Q: The target is a Tse2 ADP-ribosyltransferase toxin domain-containing protein from Cyanophyceae: MPETPVPLYRQGNANSPRMDNVRDRDVDIYDYSGEKWVETFSNGISTFESPKLGRNWWRIDAGIQIPDSIILINDKNDHWGWRPAYTMRLLEYQELLKQVSIHFVRFN

The starting design is a 73-residue minibinder: MLKFRRREPRGELSPELIEQQQQMFVDFAQSGPKGRRRAVKLLRDFYDFQGAELTEEEAEELYEEEYRRFVLQ

In silico complex, binder last:
């Protein structure tokens, strides 16, 4: 079962890393059969190997199990994207990201 | 039929998901050049989830085969 290979950081708000705050810039979202779907051309929700300046950084440790339907990929430098493994409903992708969010802890 | 590089599947697809992916393939394959691009990617991801690692070129070849099977009949 795949696991986070290194600690990763994401800036969120005071209450969460906002992993499930999915926007058009994160993934390609389109309408099909009356529902919103996400396709897998972009690399998904962003995390980094180190925090930057500012507050509300959240950290997930290495060795955390990743849902089967999420691919965590290092696409450049210290950037790691959390993308859907296959085309799926936006609500399904968001639910998977909420499951990941519970493993993040406030860094600062 | 030639099979591709294998590893452990990421997970299992339910019959309902498989059927949904097949219907999406048929619909996307008939929706112009952007639709074709989506259909090729959908196949590549579908196979990857089940443990088949396809190159982009291999996914395009598979697309042509699947198009003949499911769209043209």
């Amino acid at each position: 079962m795949p696991e986070t290979p290194v600690p990763l950081y994401r800036q969120g708000n005071a209450n969460s890393p906002r992993m499930d705050n999915v926007r058009d810039r994160d993934v390609d979202i389109y309408d099909y059969s009356g529902e919103k779907w996400v396709e897998t051309f972009s690399n998904g929700i962003s995390t980094f190997e180190s925090p930057k300046l500012g507050r509300n950084w959240w950290r997930i440790d290495a060795g955390i199990q990743i849902p089967d339907s999420i691919i965590l990929i290092n696409d450049k430098n210290d950037h790691w994207g959390w993308r859907p493994a296959y085309t799926m409903r936006l609500l399904e992708y968001q639910e998977l990201l909420k499951q990941v969010s519970i493993h993040f802890v406030r860094f600062n | 039929m030639l099979k591709f590089r294998r590893r452990e599947p990421r997970g299992e697809l339910s019959p309902e998901l498989i059927e949904q992916q097949q219907q999406m393939f048929v619909d996307f394959a008939q929706s112009g050049p952007k639709g074709r691009r989506r259909a090729v990617k959908l196949l590549r991801d579908f196979y990857d989830f089940q443990g088949a690692e396809l190159t982009e070129e291999e996914a395009e070849e598979l697309y042509e085969e699947e198009y003949r099977r499911f769209v043209l009949q």

Where do they meet?

A: Mainly through two binder helices, which lie against target strand residues Y30, Y32 and W37 and loop residues including E39, F41, Y86 and T87. All structures and binding effects here are computed, not measured.

Q: Explain what F28L, in binder helix 1, does to binding.

A: It enhances predicted binding and becomes the incumbent. Phenylalanine rests against target Y30 and Y32, whereas leucine only grazes Y30. However, binder M24 gains target Y30 and T87, and binder L42 also reaches T87, so the smaller side chain may let others settle closer.

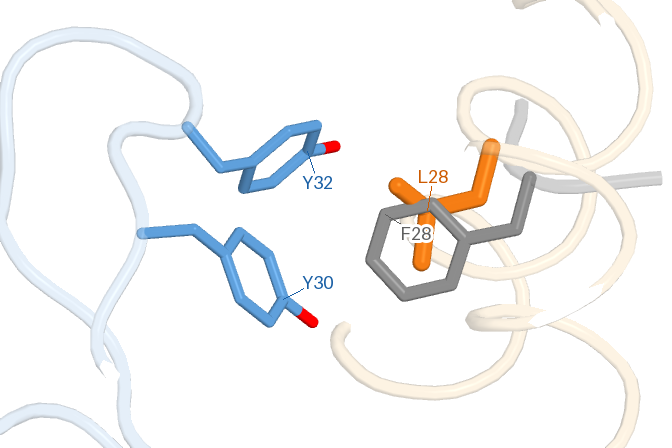
F28L beside target Y30 and Y32, with the old side chain gray, the new one orange and target residues blue. These views use one predicted model apiece and draw its polar contacts as dashes; the discussion ignores those that don't recur across predictions.

Q: Should the Q21V variant bind worse than the incumbent?

A: Yes, it is predicted to bind far worse. Binder Q21, in helix 1, hydrogen-bonds to the backbone of target T87. Valine's side chain cannot do that, and the variant has no reliable placement on the target, suggesting that this bond helps position the helix.

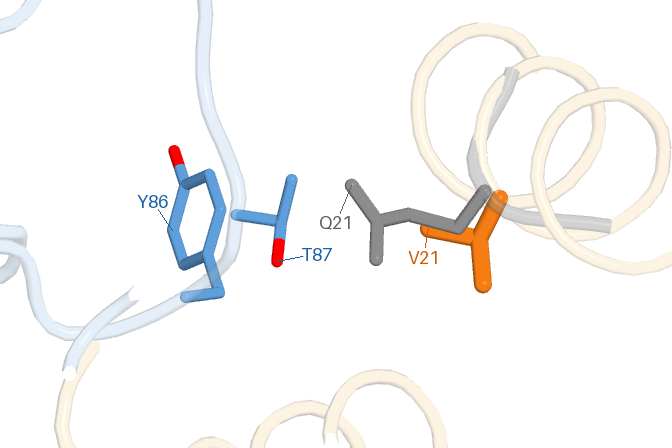
Q21V laid onto the earlier design's pose, with target Y86 and T87.

Q: Does the F49V variant retain less affinity than the incumbent?

A: Yes, far less by prediction. Binder F49, in helix 2, spans target D68, A85 and Y86, while valine reaches only Y86. New salt bridges from binder K41 to target D28 and E39 apparently cannot replace the ring's coverage.

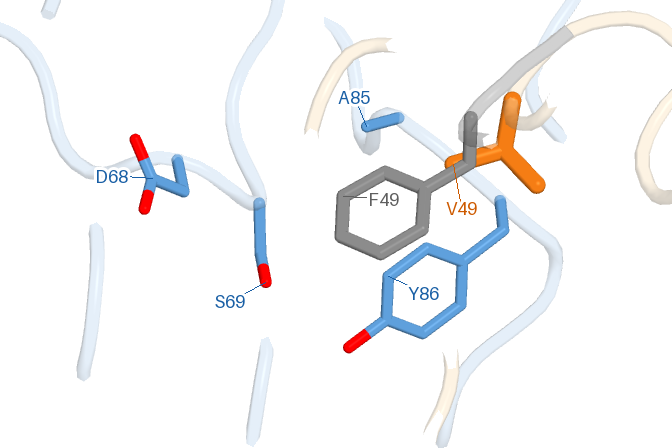
F49V with target D68, S69, A85 and Y86.

Q: Indicate whether R38L raises, lowers or preserves binding.

A: It lowers predicted binding sharply. Binder R38, in helix 2, lies against target Y30, and with leucine no dependable complex emerges. Arginine's reach, or its charge near acidic target residues, may matter.

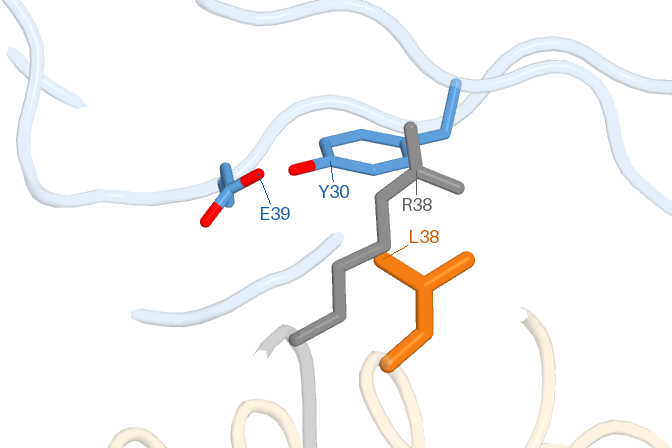
R38L with target Y30 and E39.

Q: Does F49W weaken binding?

A: Yes, severely in the prediction. Tryptophan keeps phenylalanine's contacts with target D68, A85 and Y86 and adds S69, but binder K41 leaves target T40. Since valine also fails here, the site seems to need a particular size and shape.

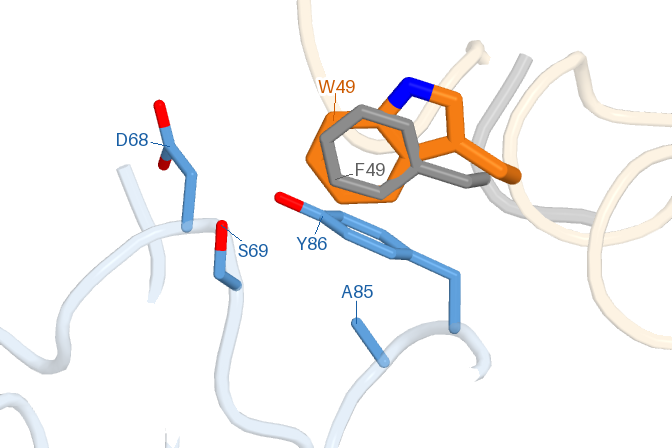
F49W with target D68, S69, A85 and Y86.

Q: What does Q23L do to binding?

A: It leaves predicted binding about unchanged, so the incumbent stays. Either side chain at this helix 1 position merely brushes target Y32, which probably explains the tolerance. A new salt bridge between binder R37 and target D28 brings no evident benefit.

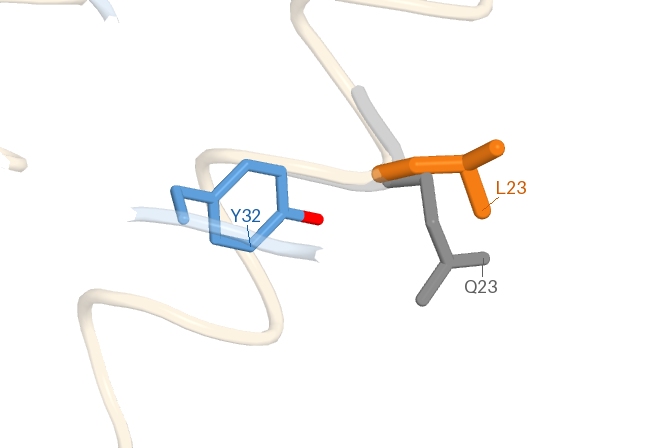
Q23L with target Y32.

Q: Should the M24W variant bind worse than the incumbent?

A: Yes, it is expected to bind far worse. Binder M24, in helix 1, nestles among target Y30, Y32, W37 and T87, and the tryptophan variant cannot be placed with confidence. Flexible methionine can follow a crowded aromatic surface where a rigid double ring probably does not fit.

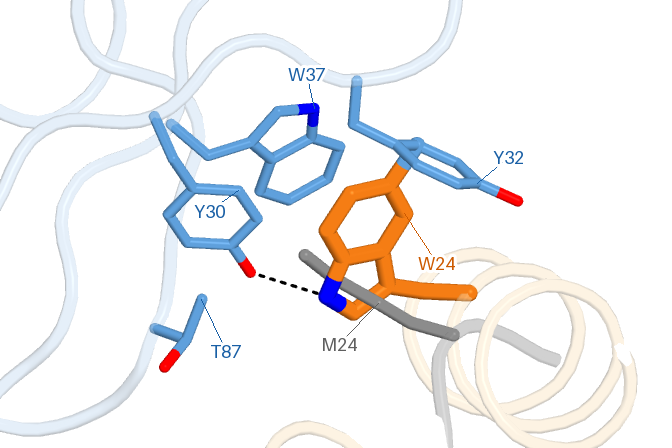
M24W with target Y30, Y32, W37 and T87.

Q: Does the D48L variant retain less affinity?

A: Yes, its computed affinity is far lower. Binder D48, in helix 2, hardly reaches target I71, while leucine presses against both I71 and F41. But the binder shifts, parting its M24 from target T87 and its K41 from target T40. The local hydrophobic gain may come at the expense of the overall fit.

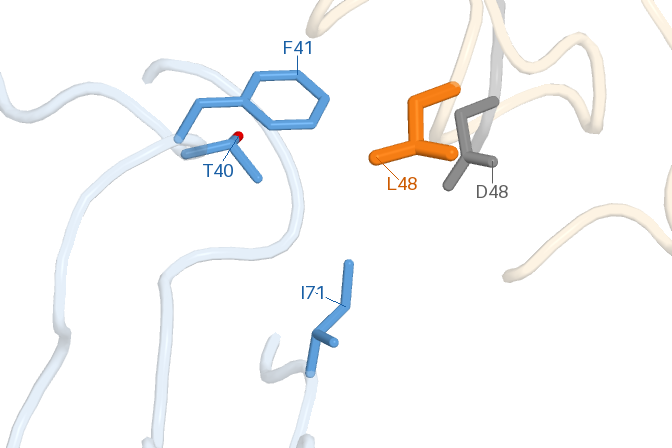
D48L with target T40, F41 and I71.

Q: Does R38V raise, lower or preserve binding?

A: It lowers predicted binding greatly. Arginine leans on target Y30, whereas valine, like leucine, leaves no convincing bound arrangement. A short aliphatic side chain appears unable to do its job.

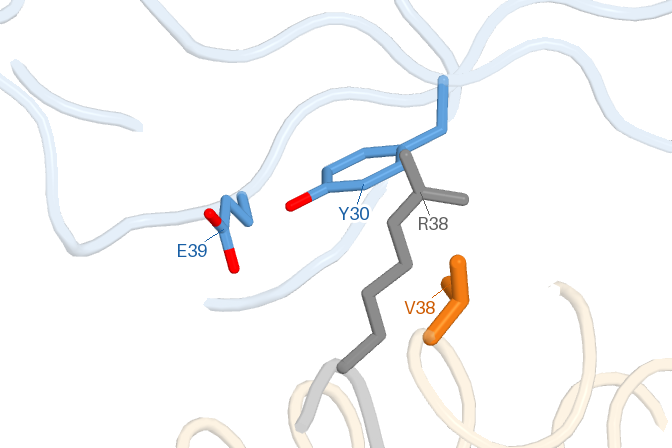
R38V with target Y30 and E39.

Q: Does L17K weaken binding?

A: No, it strengthens predicted binding and joins F28L in the incumbent. In helix 1, leucine's packing against target Y86 gives way to a lysine salt bridge with target E92. Binder L13 now covers Y86, and binder R37 and R38 pair with target D28. The gain plausibly comes from adding charge pairs while keeping the tyrosine covered.

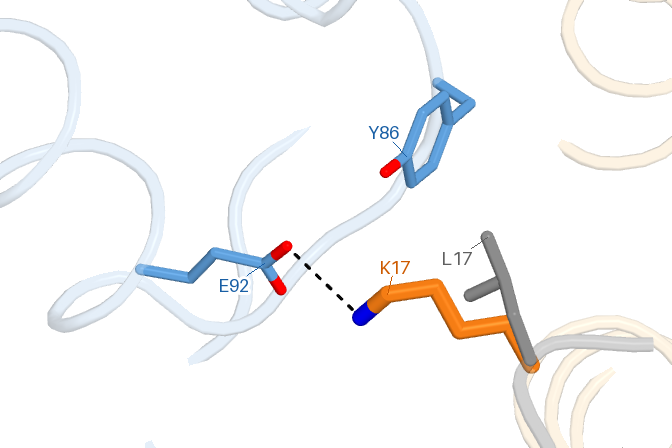
L17K with target Y86 and E92.

Q: Explain what Q20L does to binding.

A: It badly impairs modelled binding. Both side chains lie against target W37, so the local contact does not explain it. Along the same helix, binder Q21 loses its bond to target T87 and binder M24 loses target Y30 and T87, suggesting that helix 1 sits less well.

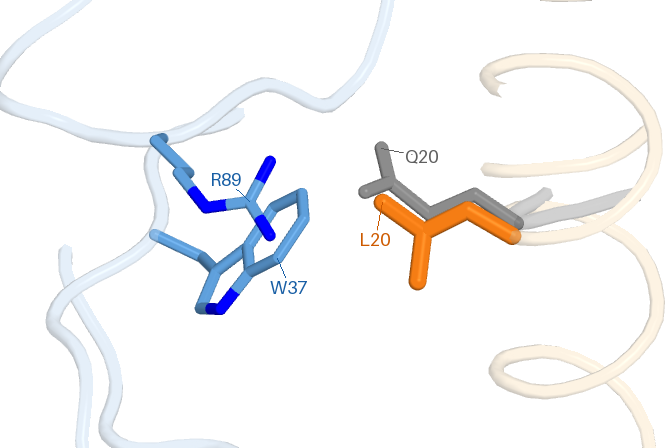
Q20L with target W37 and R89.

Q: Should the F49Y variant bind worse than the incumbent?

A: Yes, it is predicted to bind worse. In this incumbent, phenylalanine touches target A85 and Y86, and tyrosine adds D68. The contacts give no clear cause, though the extra hydroxyl may be awkward to accommodate or costly to remove from water.

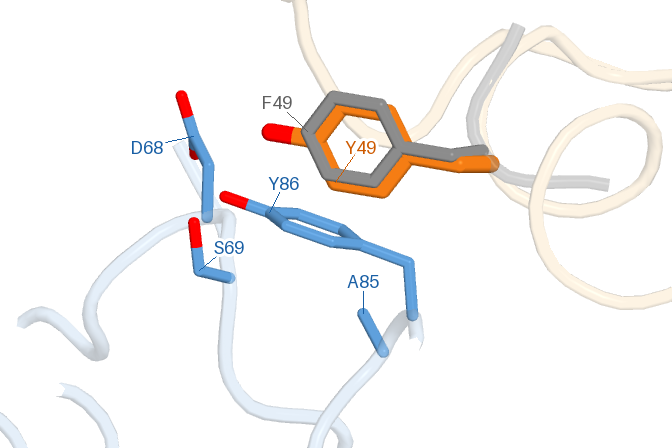
F49Y with target D68, S69, A85 and Y86.

Q: Does the L42Y variant retain less affinity?

A: Yes, far less in the prediction. Leucine and tyrosine both meet target T87 from helix 2. With tyrosine, though, binder Q21 loses its bond to that residue's backbone and binder Q20 leaves target W37. The larger ring may displace helix 1, despite new hydrogen bonds from binder R10.

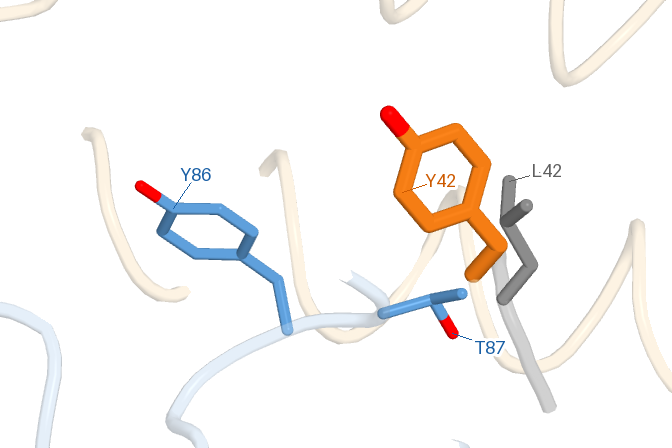
L42Y with target Y86 and T87.

Q: Indicate whether L42P raises, lowers or preserves binding.

A: It lowers computed binding steeply. Proline still touches target T87, but binder M24 loses target Y30, and binder D27 trades target Y32 for S33. Proline lacks the backbone NH that a helix uses for hydrogen bonding, so it may distort helix 2.

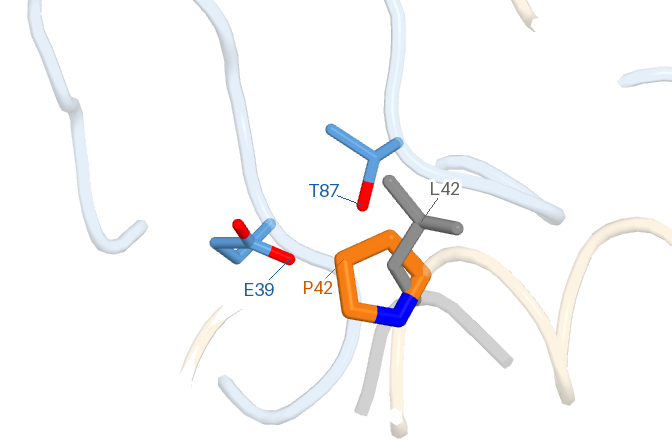
L42P with target E39 and T87.

Q: Does D45S weaken binding?

A: No, it strengthens predicted binding and is carried into the incumbent. Serine keeps aspartate's contact with target Y86 and adds target F41, which binder K41 and R44 now also reach. A small, neutral residue may let helix 2 approach that ring, apparently outweighing lost salt bridges from binder R37 and R38.

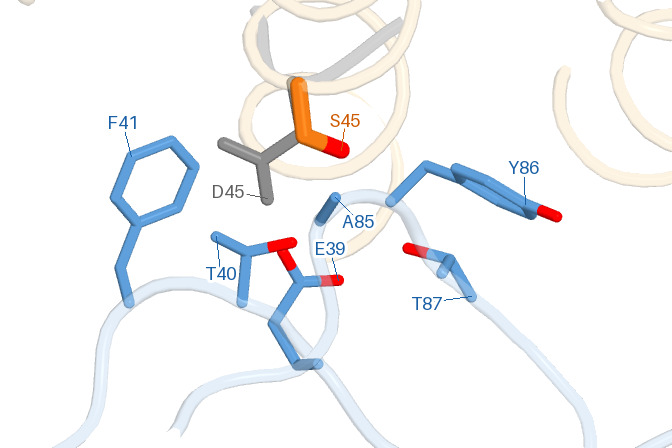
D45S with target E39, T40, F41, A85, Y86 and T87.

Q: What does R38F do to binding?

A: It impairs predicted binding. Arginine rests on target Y30, while phenylalanine also touches target D28, W37, V38, E39 and T87. Yet binder M24 loses target Y30. The ring may crowd the methionine, and like leucine and valine it offers nearby acidic residues no positive charge.

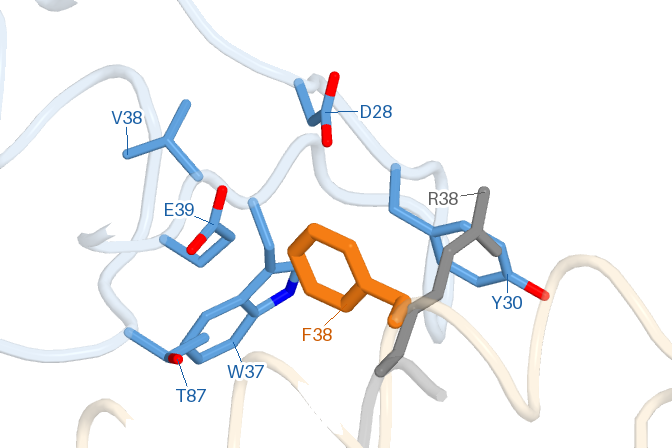
R38F with target D28, Y30, W37, V38, E39 and T87.

Q: Which design ranks best overall?

A: F28L+L17K+D45S, which has a confidently modelled interface and is predicted to bind far better than the start: MLKFRRREPRGELSPEKIEQQQQMFVDLAQSGPKGRRRAVKLLRSFYDFQGAELTEEEAEELYEEEYRRFVLQ

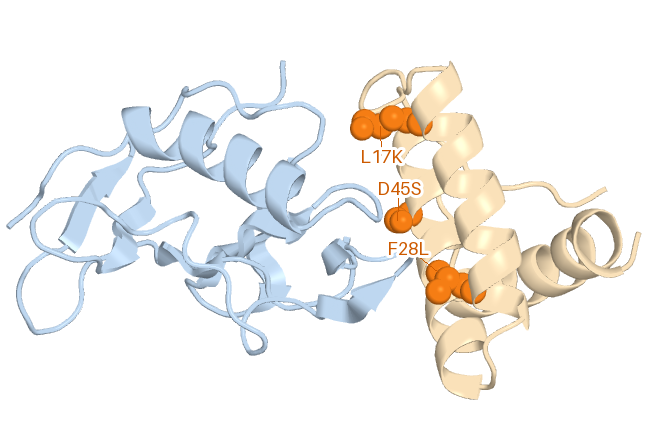
The whole final complex, with the target pale blue, the binder pale orange and the side chains of F28L+L17K+D45S as orange spheres.

Q: What does this target want from a binder?

A: On binder helix 1, the predictions favor flexible M24 among target Y30, Y32 and W37, with Q21 bonding to the target T87 backbone and Q20 against target W37. They prefer lysine at binder position 17, facing target E92, and leucine over phenylalanine at 28.

On binder helix 2, they favor long, positive R38 against target Y30, medium-sized L42 against target T87, small, neutral S45 near target F41, and the plain ring of F49 over target A85 and Y86.

They argue against the hydrophobic replacements tried at binder positions 20, 21, 38 and 48, bulky rings at 24 or 42, proline at 42, and resizing F49. Extra contacts alone are a poor guide, especially when binder Q21 or M24 loses its partners in exchange.